Side-chain swaps in a nanobody against a macrolide ABC transporter ATP-binding protein

The target was the macrolide ABC transporter ATP-binding protein from Alicyclobacillaceae: MIQLQQVSKTFKTGQGKVAALENINLAIKQGEFVVMTGPSGSGKSTLLSLIGLLVAPSEGTLRIGPHETSRLNERDKTELRNQKIGFVFQFPGLVNTLTARENVLLPKLFNGKLTAEDGRRADELLAEVGLSDKSDRRPHELSGGEQRRVTLARALINDPDLILADEPTGALDKGNSYRIMELFLRFHRAGKTIFMVTHDPELIAYGNRRLELQNGRIRYDNRAESTNGTIAPTI

The starting nanobody, numbered sequentially along its chain, was: QVQLVESGGGLVQPRGSLRLSCAASGFTISGLIMSWYRQAPGKEREMVSTINHDGSFTNYSDSVKGRFTISRDNAKNTVYLHMNSLKPEDTAVYYCNAYLGNFLPWGQGTQVTVSS

This is the structural model for those sequences.
Amino acid sequence: MIQLQQVSKTFKTGQGKVAALENINLAIKQGEFVVMTGPSGSGKSTLLSLIGLLVAPSEGTLRIGPHETSRLNERDKTELRNQKIGFVFQFPGLVNTLTARENVLLPKLFNGKLTAEDGRRADELLAEVGLSDKSDRRPHELSGGEQRRVTLARALINDPDLILADEPTGALDKGNSYRIMELFLRFHRAGKTIFMVTHDPELIAYGNRRLELQNGRIRYDNRAESTNGTIAPTI
Amino acid sequence: QVQLVESGGGLVQPRGSLRLSCAASGFTISGLIMSWYRQAPGKEREMVSTINHDGSFTNYSDSVKGRFTISRDNAKNTVYLHMNSLKPEDTAVYYCNAYLGNFLPWGQGTQVTVSS
């Protein structure tokens, strides 16, 4: 599903080049639930940005499914991102003048005109996240937990194979955090691949693979290769 | 380093105009949906405008529709917000970011102050 081979990312600064990621080798198979941790400045955002096709590697290769991303032009990257990658973040980014249903449909509008099937899909996703009775509500009429569930429905409207999540339960109470994580587990059981960044230790237990990133390098991976099963490190 | 730098804010009189810029570095915006947000003191950050990758679709909050225009220049890796007919209610710090990639770091924003 995701393959990074000898990936590095450097940026130019006034002081010269800064290596944000160095020699990343990582393979994530379809259906994995990966939880990645690391301190601020370790390169987590850079790695998410690479996998999300927001930035290109400076060195090495990145593949998403059958696609080597260095061979894609910007139109192809845009299509791959829109069709294959769903994004969930701590800040919901909902448009306050649109209803929950309209917010879920926005990624379809960015690609063209809506169809009746798109409307039915939005209704199905709102039902899956427990908001079928609030589809006409605007964000200010929704709790923080409900807003977060709208963003999860929005992330799924294009039926992506991969969900990227950045602190998806941040600033939520434990009850709402539990509900969000149960939805991630449901989508994982349905075959979605999940790559989640967090510093909340309770979320580590939900994934079937744990990564730690430090100083732009993977310092811990409880598995040498991706599997659908969990193999806990043995003593 | 992935970075978003907002600029063009300032002090302006009511019914005045400003043009905000958002310059991206360390990544390319040309395939991304981009948004402008604002945060007034004591208020939550709110999305005010969104533009798709080629500019063919834009969206505006009701409070700014008809007064603000979002645009982009992909060759300069920059997004703009042209603000006309400014009101004291538009006073806020203005930020840009990717609409569906909010794990990009927020910039420091640019202050817009509309005085009476």

Every structure and every statement about binding here came from computational prediction, not from measurement.

The first variant put arginine in place of Gly31 in the binder's CDR1, and predicted binding was reduced. In the starting design, which served as the template, the glycine's backbone made a hydrogen bond to the target's Arg81. The variant could not be placed on the target reliably, so its contacts were unknown. A long, positive side chain beside another arginine may have caused both crowding and repulsion.

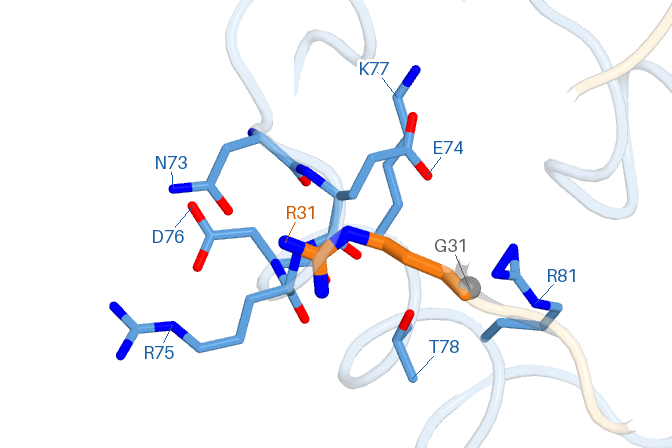
Arginine in place of Gly31, laid onto the earlier design's pose near target Glu74, Thr78 and Arg81, with the old residue in gray, the new one in orange and the target in blue. Throughout, dashed lines are the polar contacts of just the one model drawn; some don't hold up in repeat predictions, and the text doesn't count them.

With aspartate in place of Gly101 in CDR3, predicted affinity decreased. The glycine had only grazed the target's Phe89, and the variant had no dependable binding position. A carboxylate is costly to bury beside an aromatic ring, and the loop may also have needed glycine's flexibility.

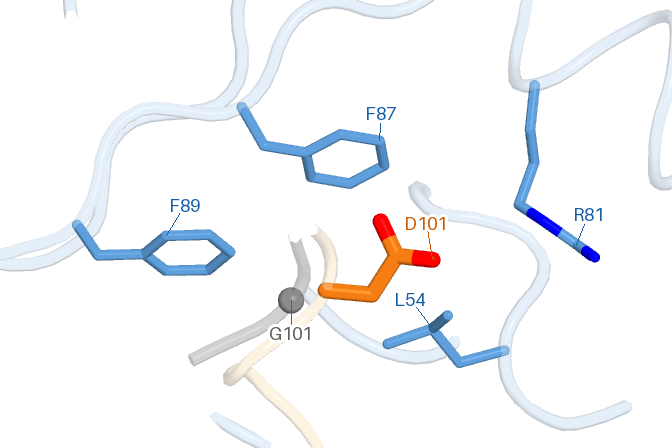
Aspartate in place of Gly101, with target Leu54, Phe87 and Phe89.

Serine in place of Thr50 in CDR2 came out behind in the prediction. The threonine had made no consistent contact with the target, yet removing its methyl group left the binding position uncertain. The contacts did not explain this result.

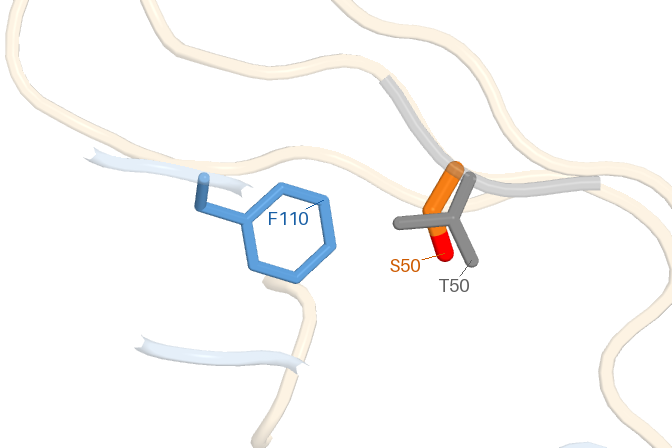
Serine in place of Thr50, with target Phe110.

Predicted binding was reduced by tyrosine in place of Phe103 in CDR3. The phenylalanine had nestled among the target's Leu48, Leu54, Phe87, Phe89 and Asp166, whereas the variant could not be positioned with confidence. Tyrosine adds only a hydroxyl, but this largely hydrophobic pocket may have had no room for it, even with an aspartate nearby.

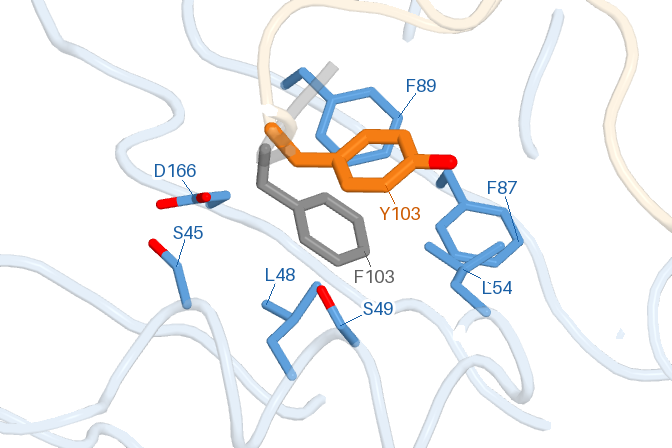
Tyrosine in place of Phe103, with target Leu48, Leu54, Phe87, Phe89 and Asp166.

One variant combined valine in place of Ile33 in CDR1 with methionine in place of Phe57 in CDR2, and its predicted affinity decreased. Ile33 had rested against the target's Phe110, and Phe57 against its Leu106 and Leu109. No trustworthy arrangement emerged for the variant. Both swaps trimmed hydrophobic surface facing the same patch, but neither could be blamed individually.

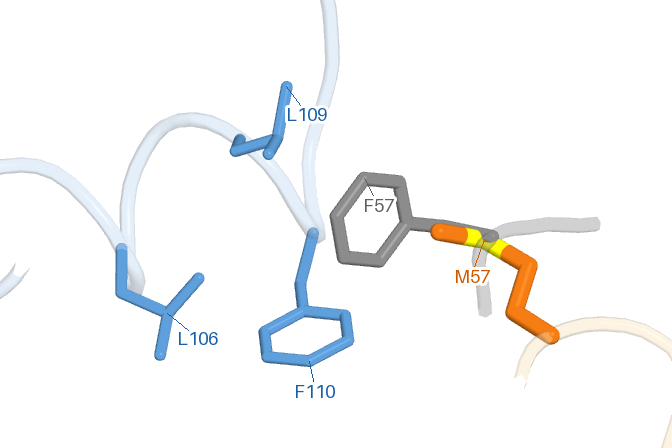
Methionine in place of Phe57, with target Leu106, Leu109 and Phe110.

Tryptophan in place of Phe27 in CDR1 fell behind the template in the prediction. The phenylalanine had lightly brushed the target's Leu54 and Val55, and the larger ring left the binding position unresolved. Phenylalanine here often helps support a nanobody's CDR1, so the extra bulk may have disturbed the loop.

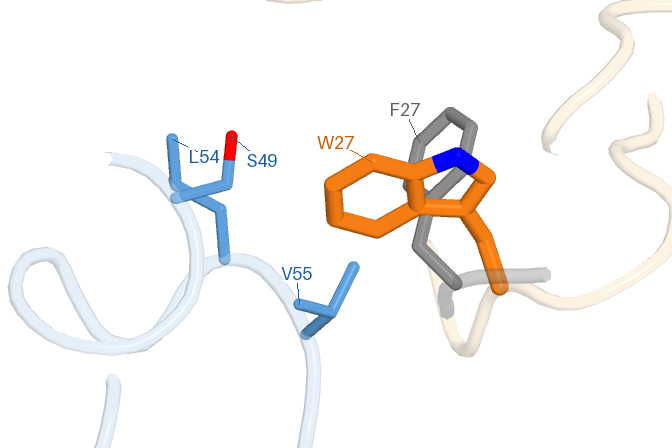
Tryptophan in place of Phe27, with target Ser49, Leu54 and Val55.

Asparagine in place of Leu32, also in CDR1, reduced predicted binding. The leucine had leaned on the target's Leu54, and the variant had no reliable placement. A polar amide was probably a poor substitute in a contact between two hydrocarbon side chains.

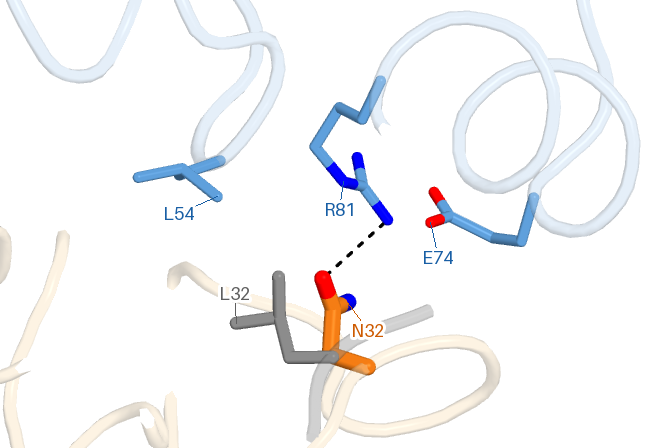
Asparagine in place of Leu32, with target Leu54, Glu74 and Arg81.

With leucine in place of Tyr99 in CDR3, predicted binding was improved. The tyrosine had reached the target's Leu106, Phe110 and Arg154, and had hydrogen-bonded to that arginine. Leucine gave these up and settled against the target's Gly93 and Val95, while the binder's Thr50 also gained a contact with Val95. The smaller side chain may have let the nanobody sit more snugly on this target loop, outweighing the lost hydrogen bond. This variant became the template.

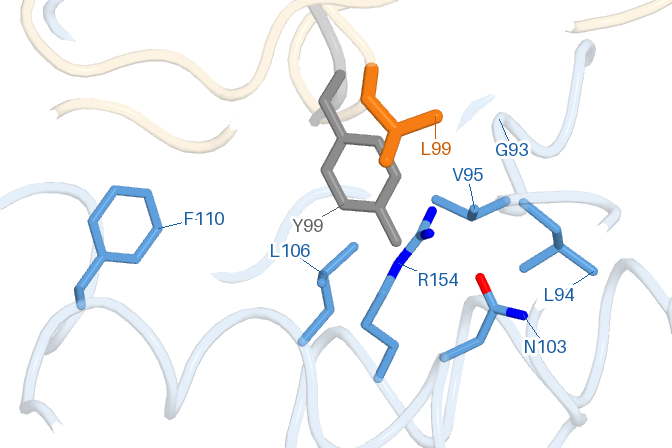
Leucine in place of Tyr99, with target Gly93, Val95, Leu106, Phe110 and Arg154.

Arginine in place of Gly31, now on the Leu99 template, sharply decreased predicted affinity. The glycine here lay in faint contact with the target's Thr78, Arg81 and Phe110, and arginine again left the complex without a credible arrangement. Slight contact at a glycine did not necessarily mean there was space to fill.

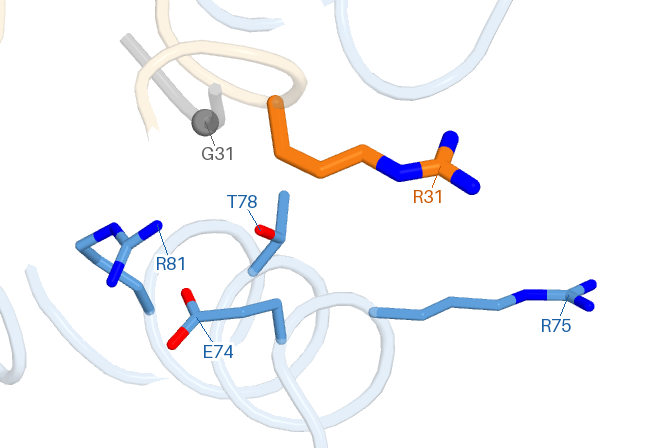
Arginine in place of Gly31, with target Glu74, Arg75, Thr78 and Arg81.

Glutamine in place of Gly26 in CDR1 came out ahead in the prediction. Where glycine had just skimmed the target's Val55, glutamine lay against the target's Phe11 and hydrogen-bonded to the backbone of its Lys12. The binder's framework Met47 also picked up the target's Leu94. Glutamine seemed well suited to this strand, with methylene groups to cover the ring and an amide to pair with the backbone. The swap joined Leu99 in the template.

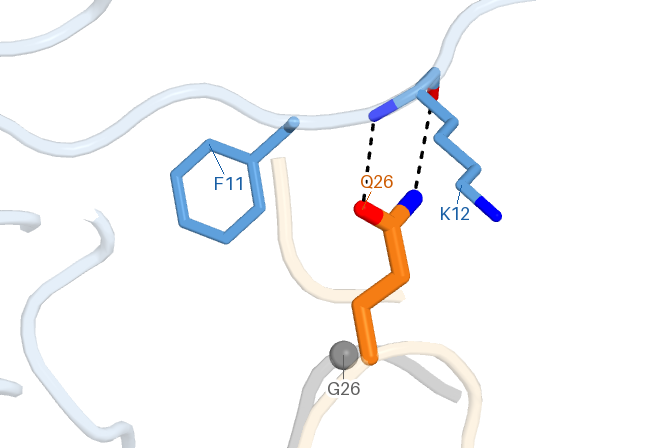
Glutamine in place of Gly26, with target Phe11 and Lys12.

Predicted affinity decreased with glutamate in place of His53 in CDR2. The histidine had sat against the target's Phe110, whereas glutamate only brushed Thr78, Asn82, Phe110 and Asn111. The binder's Asn52 and Phe57 gained contact with Phe110, but its Leu32, Met47 and Thr50 lost the target's Arg81, Leu94 and Val95, respectively. A ring contact had apparently been traded for a charge with no firm partner.

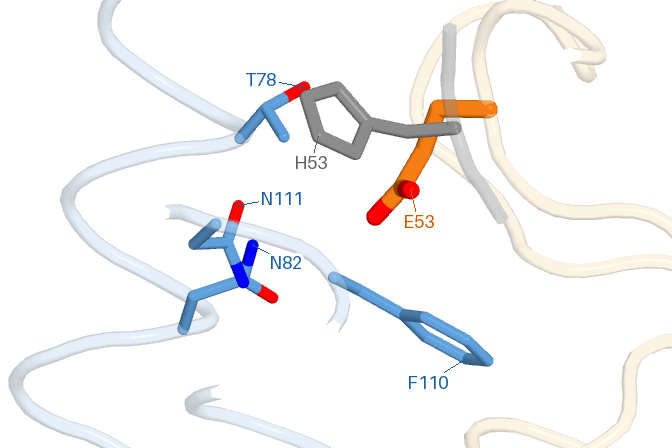
Glutamate in place of His53, with target Thr78, Asn82, Phe110 and Asn111.

Leucine in place of Gly31 came out far behind in the prediction. Unlike the glycine, it pressed firmly on the target's Glu74, Lys77 and Thr78, and the binder's Asn52 and Phe57 gained Phe110. However, the binder's Thr28 came away from Glu74, its Leu32 from Arg81 and its Met47 from Leu94. The new side chain may have wedged CDR1 away from the target helix.

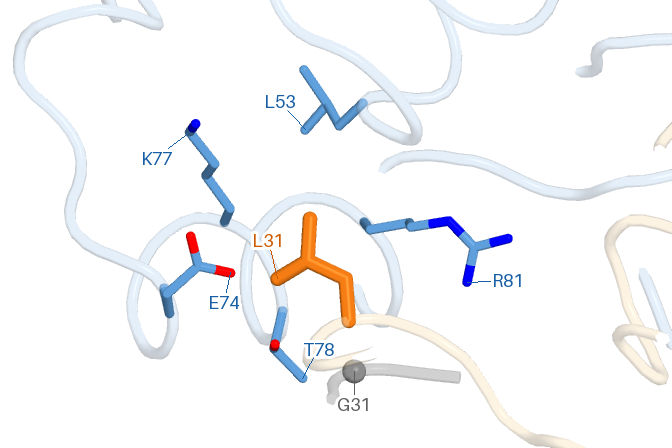
Leucine in place of Gly31, with target Glu74, Lys77, Thr78 and Arg81.

With histidine in place of Gly31, predicted binding was greatly reduced. Histidine hydrogen-bonded to the target's Glu74 and the backbone of its Leu53, rested on Thr78 and Arg81, and bonded to Arg81 through its own backbone. That was much more than glycine had offered, but the binder's Thr28 and Leu32 again lost their partners, and its Thr50 lost Val95. Since charged, nonpolar and polar replacements had all fared poorly, bulk itself was the likely problem.

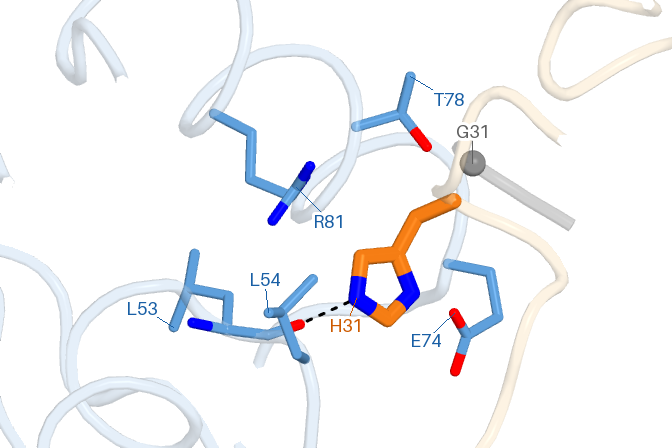
Histidine in place of Gly31, with target Leu53, Glu74, Thr78 and Arg81.

Glycine in place of Ser30 in CDR1, together with phenylalanine in place of Leu99, decreased predicted affinity. The serine's slight contact with the target's Glu74 disappeared, and phenylalanine left Gly93 and Val95 for Leu106, Phe110 and Arg154, the original tyrosine's partners. The binder's Thr50 moved from Val95 to Phe110, its Met47 lost Leu94 and its His53 lost Phe110. New contacts from the binder's Phe27 to Val55 and its Gly31 backbone to Thr78 evidently did not compensate. The ring may have loosened the fit around Val95, although the two swaps were not separated.

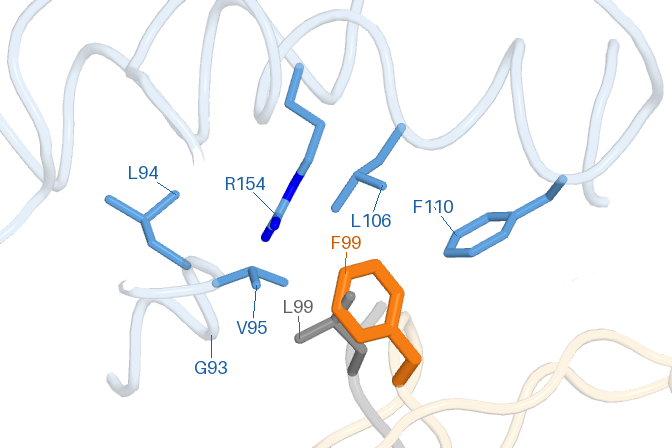
Phenylalanine in place of Leu99, with target Gly93, Val95, Leu106, Phe110 and Arg154.

Pairing glutamate in place of His53 with leucine in place of Phe103 increased predicted affinity. This time glutamate kept histidine's contact with the target's Phe110, added Thr78 and hydrogen-bonded to Asn82. Leucine touched the target's Ser45 and Phe89, giving up phenylalanine's contacts with Leu48, Ser49, Leu54, Phe87 and Asp166. The binder's Gln1 gained a backbone-to-backbone hydrogen bond with Lys12, and its Phe27 settled onto Leu54 and Val55, while its Thr28, Ile33 and Tyr37 lost Glu74, Phe110 and Phe91, respectively.

Glutamate alone had lowered predicted binding on this same template, so Leu103 made the difference, either by itself or in partnership. Perhaps the smaller residue let the nanobody reseat and bring Glu53 within reach of the target's Asn82. Leu103 was never tried alone, and both swaps were carried into the template.

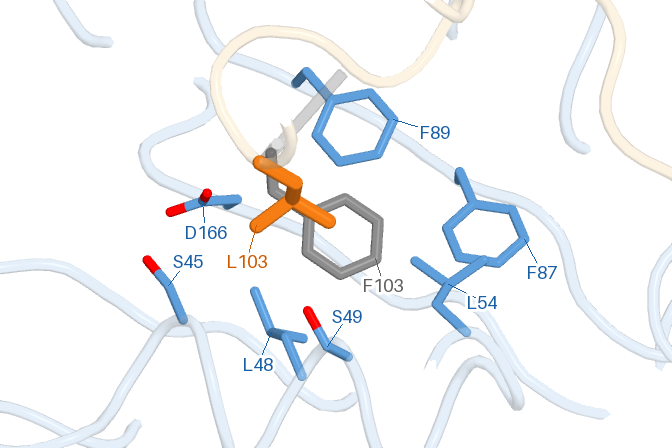
Leucine in place of Phe103, with target Ser45, Leu48, Leu54, Phe87 and Phe89.

Tyrosine in place of Leu99 restored the starting residue, and predicted binding was strongly reduced. Leucine's contact with the target's Gly93 gave way to the old set of Leu106, Phe110 and Arg154, hydrogen bond included. The binder's Ile33 and Phe57 gained Phe110 and its Asp62 gained Thr97, but its Phe27 lost Leu54, its Ile33 lost Leu106 and its Thr50 lost Val95. That last contact had vanished with both aromatic residues, suggesting that a ring at position 99 held the binder off the target's Val95 loop.

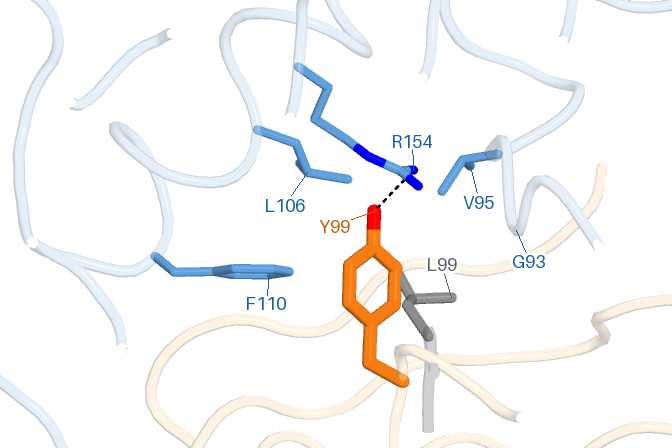
Tyrosine in place of Leu99, with target Gly93, Val95, Leu106, Phe110 and Arg154.

A variant with valine in place of Gly31 and tyrosine in place of Asn59 in CDR2 finished far behind in the prediction. Valine touched the target's Arg81 without glycine's backbone hydrogen bond, and tyrosine lay against Phe110, abandoning asparagine's hydrogen bond to Thr97. The whole nanobody shifted. Its Ile33, Thr50 and Leu99 gathered on Phe110, while its Gln1, Phe27 and Leu32 lost Lys12, Val55 and Arg81, respectively. The result fitted the pattern at position 31, but either swap could have contributed.

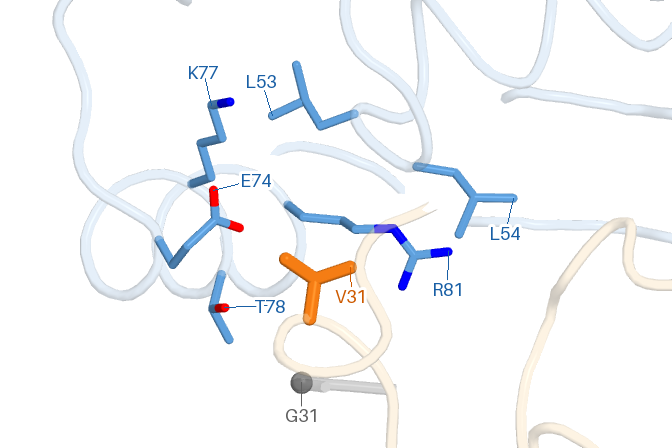
Valine in place of Gly31, with target Glu74, Thr78 and Arg81.

The best design overall carried Gln26, Glu53, Leu99 and Leu103. It came out far ahead of the start in the prediction, with a confidently modelled interface, and its sequence was: QVQLVESGGGLVQPRGSLRLSCAASQFTISGLIMSWYRQAPGKEREMVSTINEDGSFTNYSDSVKGRFTISRDNAKNTVYLHMNSLKPEDTAVYYCNALLGNLLPWGQGTQVTVSS

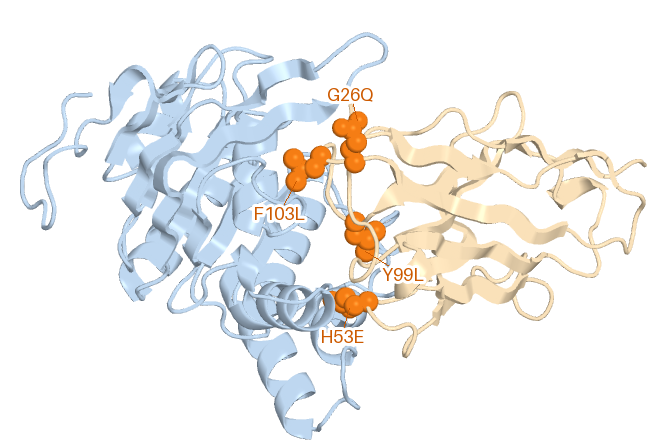
The whole final complex, with the target in pale blue, the binder in pale orange and the side chains that differ from the start as orange spheres.

Against this target, the predictions favored hydrophobic contacts of modest size, supported by well-placed hydrogen bonds. The binder's Gln1, Val2 and Gln26 engaged the target's Phe11 and Lys12, with position 26 benefiting from a side chain that could reach the backbone. Its Phe27 and Leu32 covered the target's Leu54, and its Ile33 and Phe57 met the helix around Leu106. Leucine was preferred at binder position 99, beside the target's Gly93, with the binder's Met47 and Thr50 on Val95. Leucine at 103, against the target's Phe89, was favored together with glutamate at 53, bonded to the target's Asn82. The binder's Ser56 and Asn59 added hydrogen bonds to the target's Leu109 backbone and Thr97.

The predictions also favored keeping glycine at binder position 31, next to the target's Arg81, where every variant with a side chain fell behind. They argued against aromatic rings at binder position 99, tryptophan at 27, asparagine at 32, serine at 50, aspartate at 101, tyrosine at 103 and glutamate at 53 on its own. Extra contacts at one residue were a poor guide to predicted binding when they came at the expense of the fit elsewhere.